Nanobody design against a McjB C-terminal domain-containing protein

The site posed a mixed chemical problem: exposed aromatic and aliphatic side chains needed covering, while helical arginines and polar strand residues would be costly to bury without partners. The target was a microcin J25-processing protein McjB C-terminal domain-containing protein from Actinomycetes, possibly a single domain of it, and the binder was a 122-residue nanobody. All structures and binding effects here came from computation, not from measurement.

Target sequence: MTGIRARLAVGVARVLITLPPRRLARAVAFLHRGARPASAELTQRARDTVCATSARCTGQGCLPRSVAVVVYCRLHGRAPDWCTGFALDPFTAHAWVEVDGAPVGEPPKVAEYIISQAVRLRSPAAA

Starting nanobody: EVQLVESGGGLVQPGGSLRLSCAASGFDFDDYFMGWFRQAPGQEREFVAWITSDDGETYYSDSAKGRFTISRDNAKNTVYLQMNSLKPEDTGVYFCAKQSNGMSDDSNVGSWGQGTQVTVSS

This is the structural model for those sequences.
Amino acid sequence: MTGIRARLAVGVARVLITLPPRRLARAVAFLHRGARPASAELTQRARDTVCATSARCTGQGCLPRSVAVVVYCRLHGRAPDWCTGFALDPFTAHAWVEVDGAPVGEPPKVAEYIISQAVRLRSPAAA
Amino acid sequence: EVQLVESGGGLVQPGGSLRLSCAASGFDFDDYFMGWFRQAPGQEREFVAWITSDDGETYYSDSAKGRFTISRDNAKNTVYLQMNSLKPEDTGVYFCAKQSNGMSDDSNVGSWGQGTQVTVSS
């Protein structure tokens, strides 16, 4: 039942977002350990489900939403990439998730934001 | 308790320079992006400069680019704004800003200082 997993993911995200940004990124990296890449479909479903479960994850709640999506996908053995970044004019900060380098569930302009933090599932460097 | 204390403002002639400082306490300074915003009378606060925590990358508004330099000294928990070639339109109160955890309505800014007045007068 997706409802229990969504409530757990939202609850874990509420705790994690109290961490300083560097430590939050490390916690997300820990969540990635042992996970397989999430599909865009699972990630979109996670985003929709988390927003349906918690008003905190809607609207300007981009940070708790993005972390809850990571946790939700992780409960299915998967994880998306996690990003924070900003635009300069006007100055706008945001947090989101990506699959295959593309933001999931975001306006197209987010793909052009300057990334400040990125936690990506490991791809072995090409030798 | 987060505290941001700006200093270094003052009255300067056009073409002059000032160096602003922001002493930070109450949080793990190294873990946060820091920035400067300014507010002229009757205007909303506007972005001036931003510096990251990890690699010290810097970003500037169009009006600041080429004239202002943001830097940080993590050993002293201090962020700086070197302002050169000052113009009357740079007049305003300059605020130090600390990155938020994304719970704020204000563009990833979680905390502000009291501000320091910069006046550029011919």
């Amino acid at each position: 039942m997706t409802g229990i997993r969504a409530r757990l993911a939202v609850g874990v995200a509420r705790v994690l977002i109290t961490l300083p940004p560097r430590r939050l990124a490390r916690a997300v990296a820990f969540l990635h350990r042992g996970a397989r890449p999430a599909s865009a479909e699972l990630t979109q479903r996670a985003r929709d489900t988390v927003c349906a479960t918690s008003a905190r994850c809607t609207g300007q709640g981009c940070l708790p939403r993005s972390v809850a999506v990571v946790v939700y996908c992780r409960l299915h053995g998967r994880a998306p990439d996690w990003c924070t970044g900003f635009a300069l004019d006007p100055f706008t900060a945001h947090a989101w998730v990506e699959v295959d380098g593309a933001p999931v569930g975001e306006p197209p302009k987010v793909a052009e934001y300057i990334i400040s933090q990125a936690v990506r599932l490991r791809s072995p460097a090409a030798a | 308790e987060v505290q941001l204390v700006e200093s270094g403002g003052g009255l300067v002639q056009p073409g002059g320079s000032l160096r602003l400082s922001c002493a930070a306490s109450g949080f793990d300074f190294d873990d946060y992006f820091m920035g400067w915003f300014r507010q002229a009378p009757g205007q909303e606060r506007e972005f001036v400069a931003w510096i990251t925590s990890d690699d010290g990358e810097t970003y500037y508004s169009d009006s600041a680019k080429g004239r202002f330099t943001i830097s940080r000294d993590n050993a002293k928990n201090t962020v700086y704004l070197q302002m050169n070639s000052l113009k009357p339109e740079d007049t305003g109160v300059y605020f130090c800003a600390k990155q938020s955890n994304g719970m704020s309505d204000d563009s990833n800014v979680g905390s502000w200082g009291q501000g320091t007045q910069v006046t550029v007068s011919s």

Residues were numbered sequentially along each chain, not by an antibody scheme. Each variant was built on the current lead, initially the starting nanobody.

1. D31W+Y32L+N101V+S104N changed CDR1 and CDR3. Binder Asp31 had formed salt bridges with target Arg22 and Arg23, and binder Tyr32 had rested on target Pro20 and Pro21. Binder Asn101 had grazed the target around Thr18, while binder Ser104 had no stable partner. The variant ranked worse and was dropped. It could not be placed reliably on the target, so the loss of charge pairing and proline packing was only a possible cause.

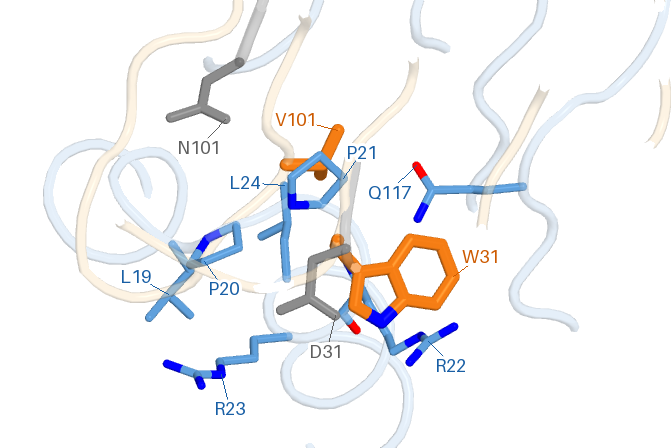
D31W and N101V overlaid on the earlier pose near target Pro20, Arg22 and Arg23, with old side chains gray, new ones orange and target residues blue. Only one of the repeated predictions is pictured each time, with dashes for its possible hydrogen bonds; some don't hold up in repeat predictions, and the text doesn't count them.

2. F33D+E57S replaced a CDR1 phenylalanine that lay against target Ser116 and a CDR2 glutamate with no lasting contact. The pair was predicted to be beneficial and became the current lead. Binder Asp33 only brushed target Ser116, binder Ser57 stayed free, and binder Asp54 lost its salt bridge to target Arg22. A carboxylate may have suited the serine hydroxyl better than a ring did, but the contacts did not explain the gain.

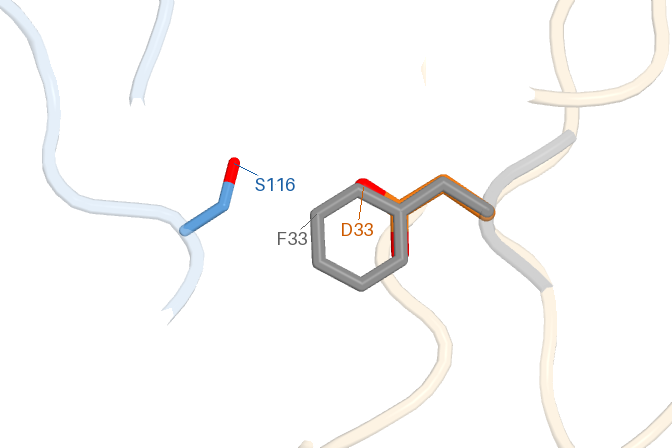
F33D beside target Ser116.

3. M103D+S107R put opposite charges into CDR3, where the methionine had skimmed target Gln60, Cys62, Leu63 and Ala93, and the serine had just reached Ala93. The change was predicted to be neutral and was not kept. Binder Asp103 found no partner, whereas binder Arg107 hydrogen-bonded to target Gln60 and, like binder Asn108, to the backbone of target Ala93. The new bonds may only have repaid the cost of removing water from these groups.

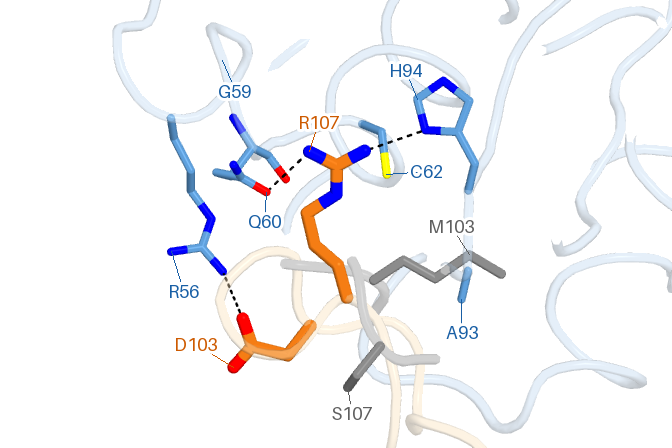
M103D and S107R near target Gln60, Cys62 and Ala93, with the old binder overlaid on the new pose.

4. D54F+Y59E altered CDR2. Binder Asp54 had lightly touched target Arg22 and Ser116, and binder Tyr59 had covered target Phe86, Leu88 and Ile114. The variant underperformed in silico and was set aside. Binder Phe54 made no stable contact, and the glutamate reached only target Ile114. Exchanging a ring for a charge on this hydrophobic patch was the likelier cause.

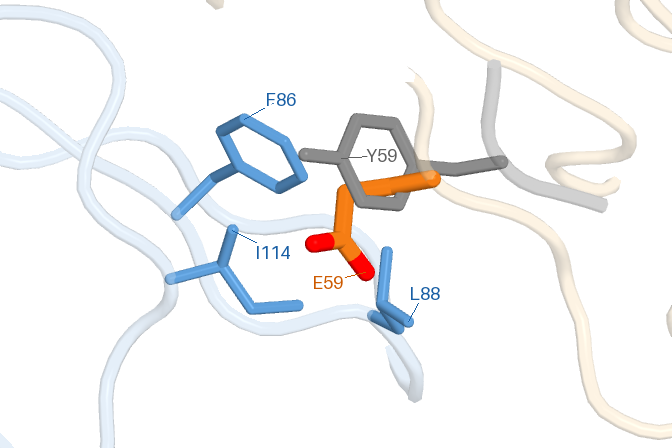
Y59E with target Phe86, Leu88 and Ile114.

5. D33N+Y59M+M103K+S104A involved all three loops. The tyrosine had sat on the same hydrophobic patch, while the aspartate had faint contact with target Ser116, and the methionine and serine with the region around target Gln60. This variant was predicted to bind far worse and was discarded. No dependable pose emerged, so the damage could not be traced to any one mutation.

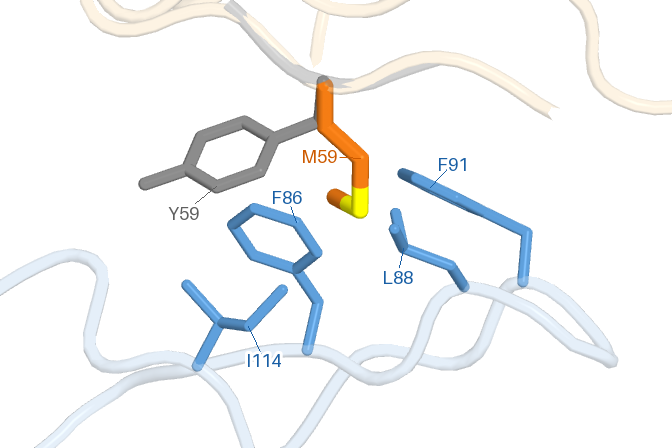
Y59M overlaid on the earlier pose among target Phe86, Leu88, Phe91 and Ile114.

6. G102M+D106Y enlarged two CDR3 residues. The glycine had grazed target Leu63, and the aspartate had shared a main-chain hydrogen bond with target Ala93. The variant ranked about level with the current lead, which stayed. Binder Tyr106 leaned on target Gln60 instead, binder Met102 made only glancing contacts, and binder Met103 settled against target Leu63. Added packing may have balanced the lost bond.

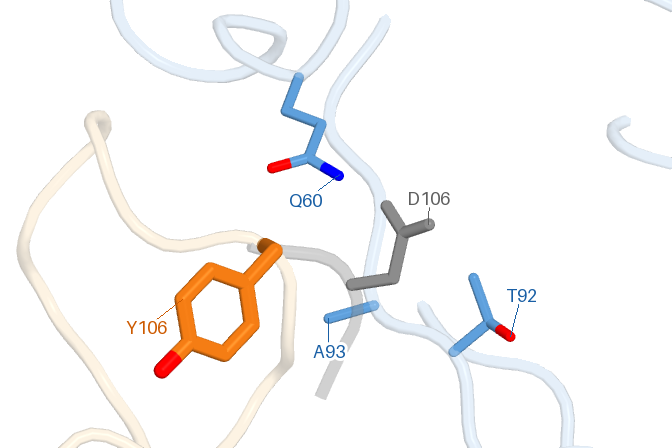
D106Y near target Gln60, Thr92 and Ala93.

7. D31Q+S53E moved a negative charge from CDR1 to CDR2. The aspartate had contacted target Pro20 and paired with target Arg23, while the serine had just reached target Arg22. The predicted effect was neutral, and neither mutation was retained. Binder Gln31 kept only light contacts, but binder Glu53 formed a salt bridge with target Arg22, so one ion pair probably stood in for another.

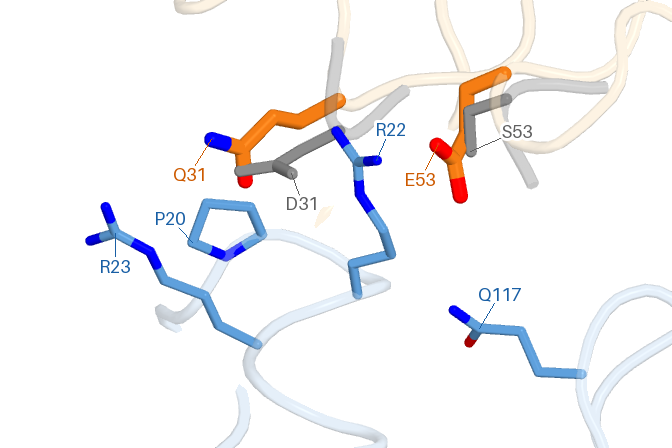
D31Q and S53E with target Pro20, Arg22 and Arg23.

8. G102I+M103L placed branched aliphatic side chains at CDR3 positions that had loosely bordered target Leu63. The variant was predicted to bind about as well as the current lead and did not replace it. Binder Ile102 engaged nothing consistently, and binder Leu103 skimmed target Gln60 and Leu63. Elsewhere, binder Asp31 came off target Pro20, and binder Asp62 approached the like-charged target Asp89. Hydrophobic bulk apparently offered little without a close fit.

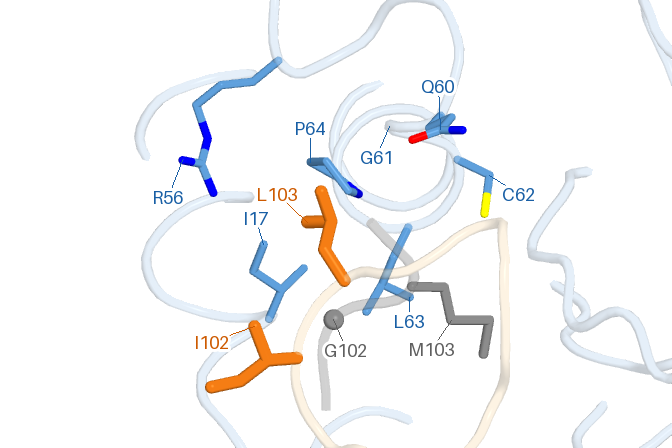
G102I and M103L near target Ile17, Gln60 and Leu63.

9. T52I+S53V+D54S+G102Y changed CDR2 and CDR3. The threonine had been unengaged, while the serine and aspartate had brushed target Arg22, the aspartate also target Ser116, and the glycine target Leu63. The variant outperformed the current lead in silico and took its place. Binder Ile52 packed against target Phe86 and Ser116, binder Ser54 hydrogen-bonded to the backbone of that serine, and binder Tyr102 lay on target Ile17 and Thr18; the valine had no stable contact. Binder Asp105 and Asp106 gained hydrogen bonds to target His94 and Gln60, respectively. Wider nonpolar coverage bordered by hydrogen bonds plausibly helped, though no mutation was isolated.

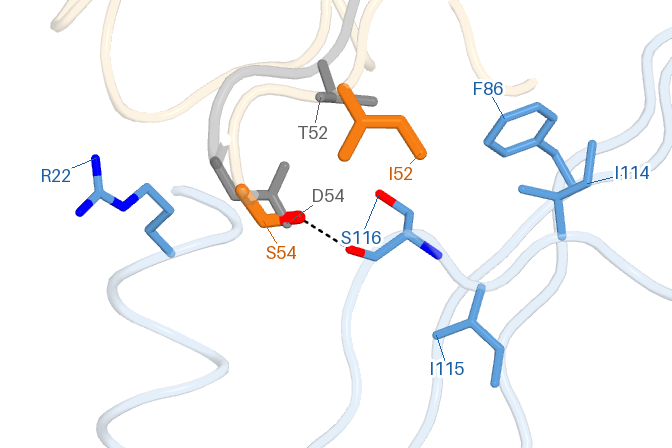
T52I and D54S with target Phe86, Ile114 and Ser116.

10. Q99L+D106V made two CDR3 residues nonpolar. The glutamine had rested on target Pro21, and the aspartate had hydrogen-bonded to target Gln60. The variant ranked better and became the current lead. Binder Leu99 and Val106 only grazed target Ala93 and Phe91, respectively, and binder Asn108 no longer packed against that phenylalanine. Binder Asp31 regained its salt bridge to target Arg22, and binder Tyr102 now lay against target Leu63, Thr84, Ala93 and His94. Since the new side chains touched so little, the benefit may have come indirectly, through repositioning of the loop.

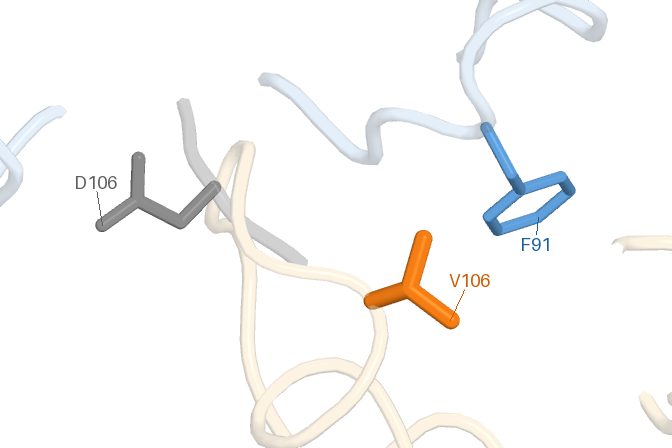
D106V beside target Phe91, with the old binder overlaid on the new pose.

11. D30N+Y59R replaced a CDR1 aspartate whose backbone hydrogen-bonded to target Arg22 and the tyrosine spanning target Phe86, Leu88 and Ile114. The pair was predicted to be strongly deleterious and was rejected. Binder Asn30 preserved the backbone bond, but binder Arg59 contacted only target Ile114. As in variant 4, a charged residue seemed a poor cover for the hydrophobic patch, although losing an acid near the target's arginines may also have mattered.

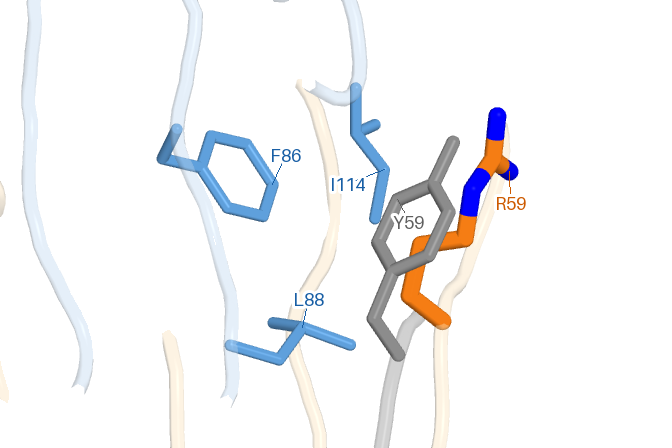
Y59R with target Phe86, Leu88 and Ile114.

12. D33W+M103Q changed binder Asp33, by now hydrogen-bonded to target Ser116, and binder Met103, which lay on target Gln60 and paired backbones with target Ala93. The variant ranked far worse, leaving the current lead in place. The glutamine kept the backbone bond but not the packing, and the tryptophan merely brushed target Pro21. Binder Ile52 lost its hold on target Phe86 and Ser116, and new CDR3 contacts with target Pro21 and Ala93 did not compensate. The bulky indole may have both removed a hydrogen bond and displaced CDR2.

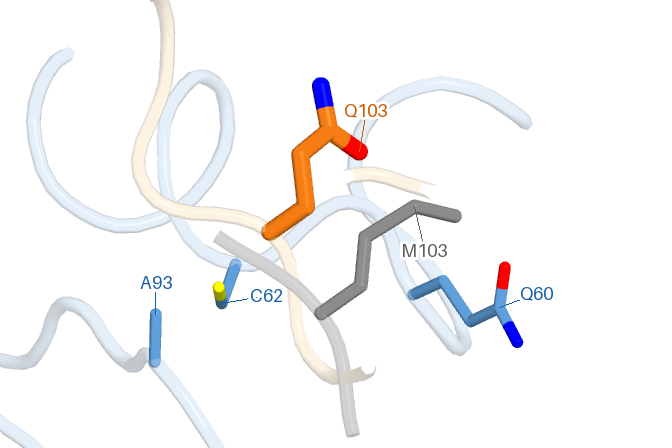
M103Q near target Gln60, Cys62 and Ala93.

13. M34F+S104G altered a CDR1 methionine with no regular target contact and a CDR3 serine that skimmed target Gln60, Phe91 and Thr92. The variant was predicted to bind worse and was not kept. Binder Phe34 remained outside the interface, and binder Gly104 grazed only target Gln60. These contacts explained little; altered internal packing or a more flexible loop could have been responsible.

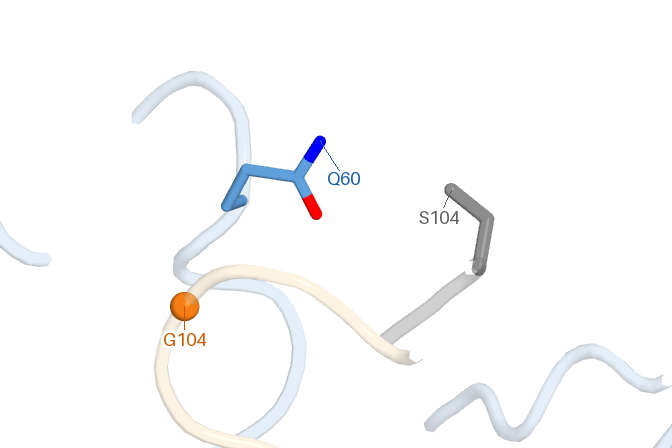
S104G beside target Gln60, with the old binder overlaid on the new pose.

14. D30E+D33S+Y102M+S104T replaced the aspartates bonded to target Arg22 and Ser116, the tyrosine seated on target Leu63, Thr84, Ala93 and His94, and the serine near target Gln60. The combination was predicted to be deleterious and was dropped. Both CDR1 bonds faded to light contact, binder Met102 lay on target Ile17 instead, and binder Thr104 stayed marginal. These losses probably outweighed new hydrogen bonds from binder Asn101 to the backbone of target Thr18 and Leu19.

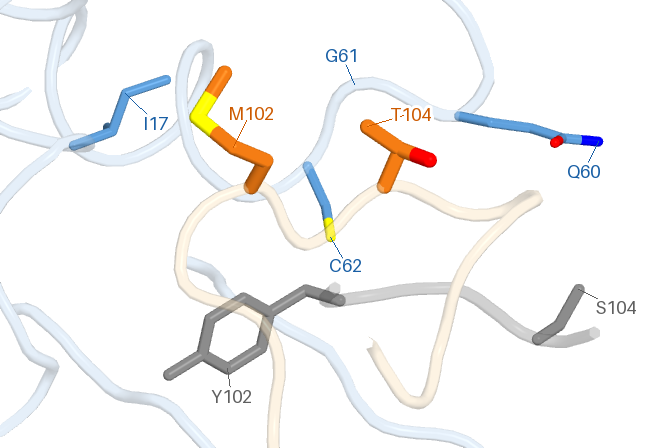
Y102M and S104T near target Ile17, Gln60 and Gly61, with the old binder overlaid on the new pose.

15. D30E+L99M made conservative exchanges at the aspartate whose backbone bonded to target Arg22 and the leucine just touching target Ala93. The variant underperformed in silico and was set aside. Neither new residue held a target contact, and binder Ile52 came away from target Ser116. Glutamate had now twice accompanied loss of the backbone bond, suggesting that side-chain length mattered even with the charge preserved.

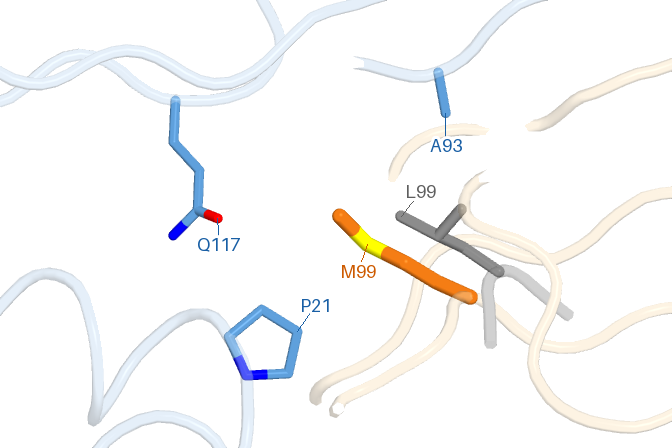
L99M with target Pro21, Ala93 and Gln117.

16. D30N+Y32L+I52V+S104G changed the same aspartate, the tyrosine on target Pro20 and Pro21, the isoleucine on target Phe86 and Ser116, and the serine bordering target Gln60. The variant was predicted to bind far worse and was discarded. The asparagine kept the backbone bond and the glycine made only light contacts, while the leucine held just target Pro21 and the valine just target Phe86. Binder Asp31 lost target Pro20 and Arg23, and binder Asp28 switched its salt bridge from target Arg23 to Arg22. Smaller side chains likely thinned the packing and unsettled the neighboring ion pairs.

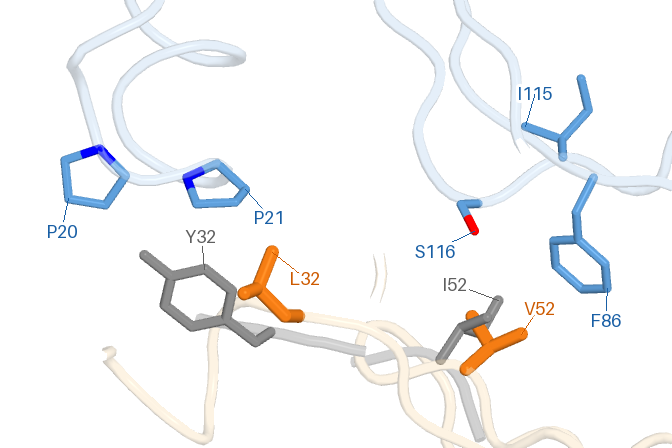
I52V and Y32L with target Pro20, Pro21, Phe86 and Ser116.

The best design overall was variant 10, which carried F33D+T52I+S53V+D54S+E57S+Q99L+G102Y+D106V. It ranked far better than the start, and its interface was predicted with moderate confidence.

Final nanobody: EVQLVESGGGLVQPGGSLRLSCAASGFDFDDYDMGWFRQAPGQEREFVAWIIVSDGSTYYSDSAKGRFTISRDNAKNTVYLQMNSLKPEDTGVYFCAKLSNYMSDVSNVGSWGQGTQVTVSS

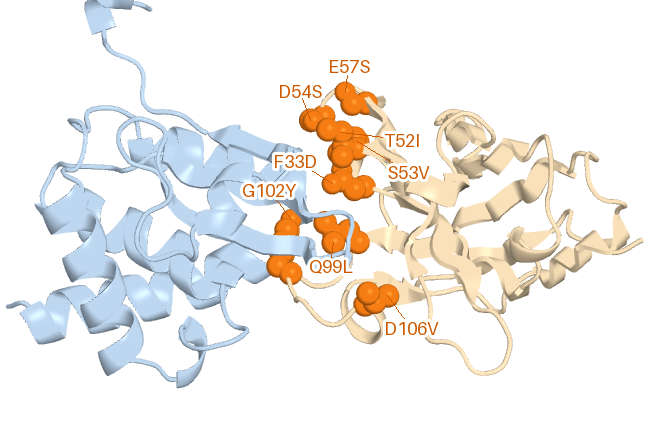
The whole final complex, with the target pale blue, the binder pale orange and side chains that differ from the start as orange spheres.

Because mutations always came in groups, preferences at single positions remained inferences. The predictions favored an aromatic and aliphatic cover over target Phe86, Leu88, Phe91 and Ile114. Binder Tyr59 and Ile52 supplied it, together with binder Phe37, Phe47, Trp50 and Val109, which were never varied. At the helix, they favored acids facing target Arg22 and Arg23: binder Asp28 and Asp31 made the salt bridges and binder Asp30 added a backbone bond, while the ring of binder Tyr32 covered target Pro20 and Pro21.

Around target Ser116, the predictions favored small hydrogen-bonding residues, binder Asp33 and Ser54. In CDR3 they favored nonpolar residues at 99 and 106, a tyrosine at 102 against target Leu63 and His94, and a backbone at 103 paired with target Ala93. They argued against a charge at binder position 59, a bulky ring at 33, smaller side chains at 32 and 52, and replacement of binder Asp30 or Ser104. New contacts that merely replaced old ones often brought no predicted gain.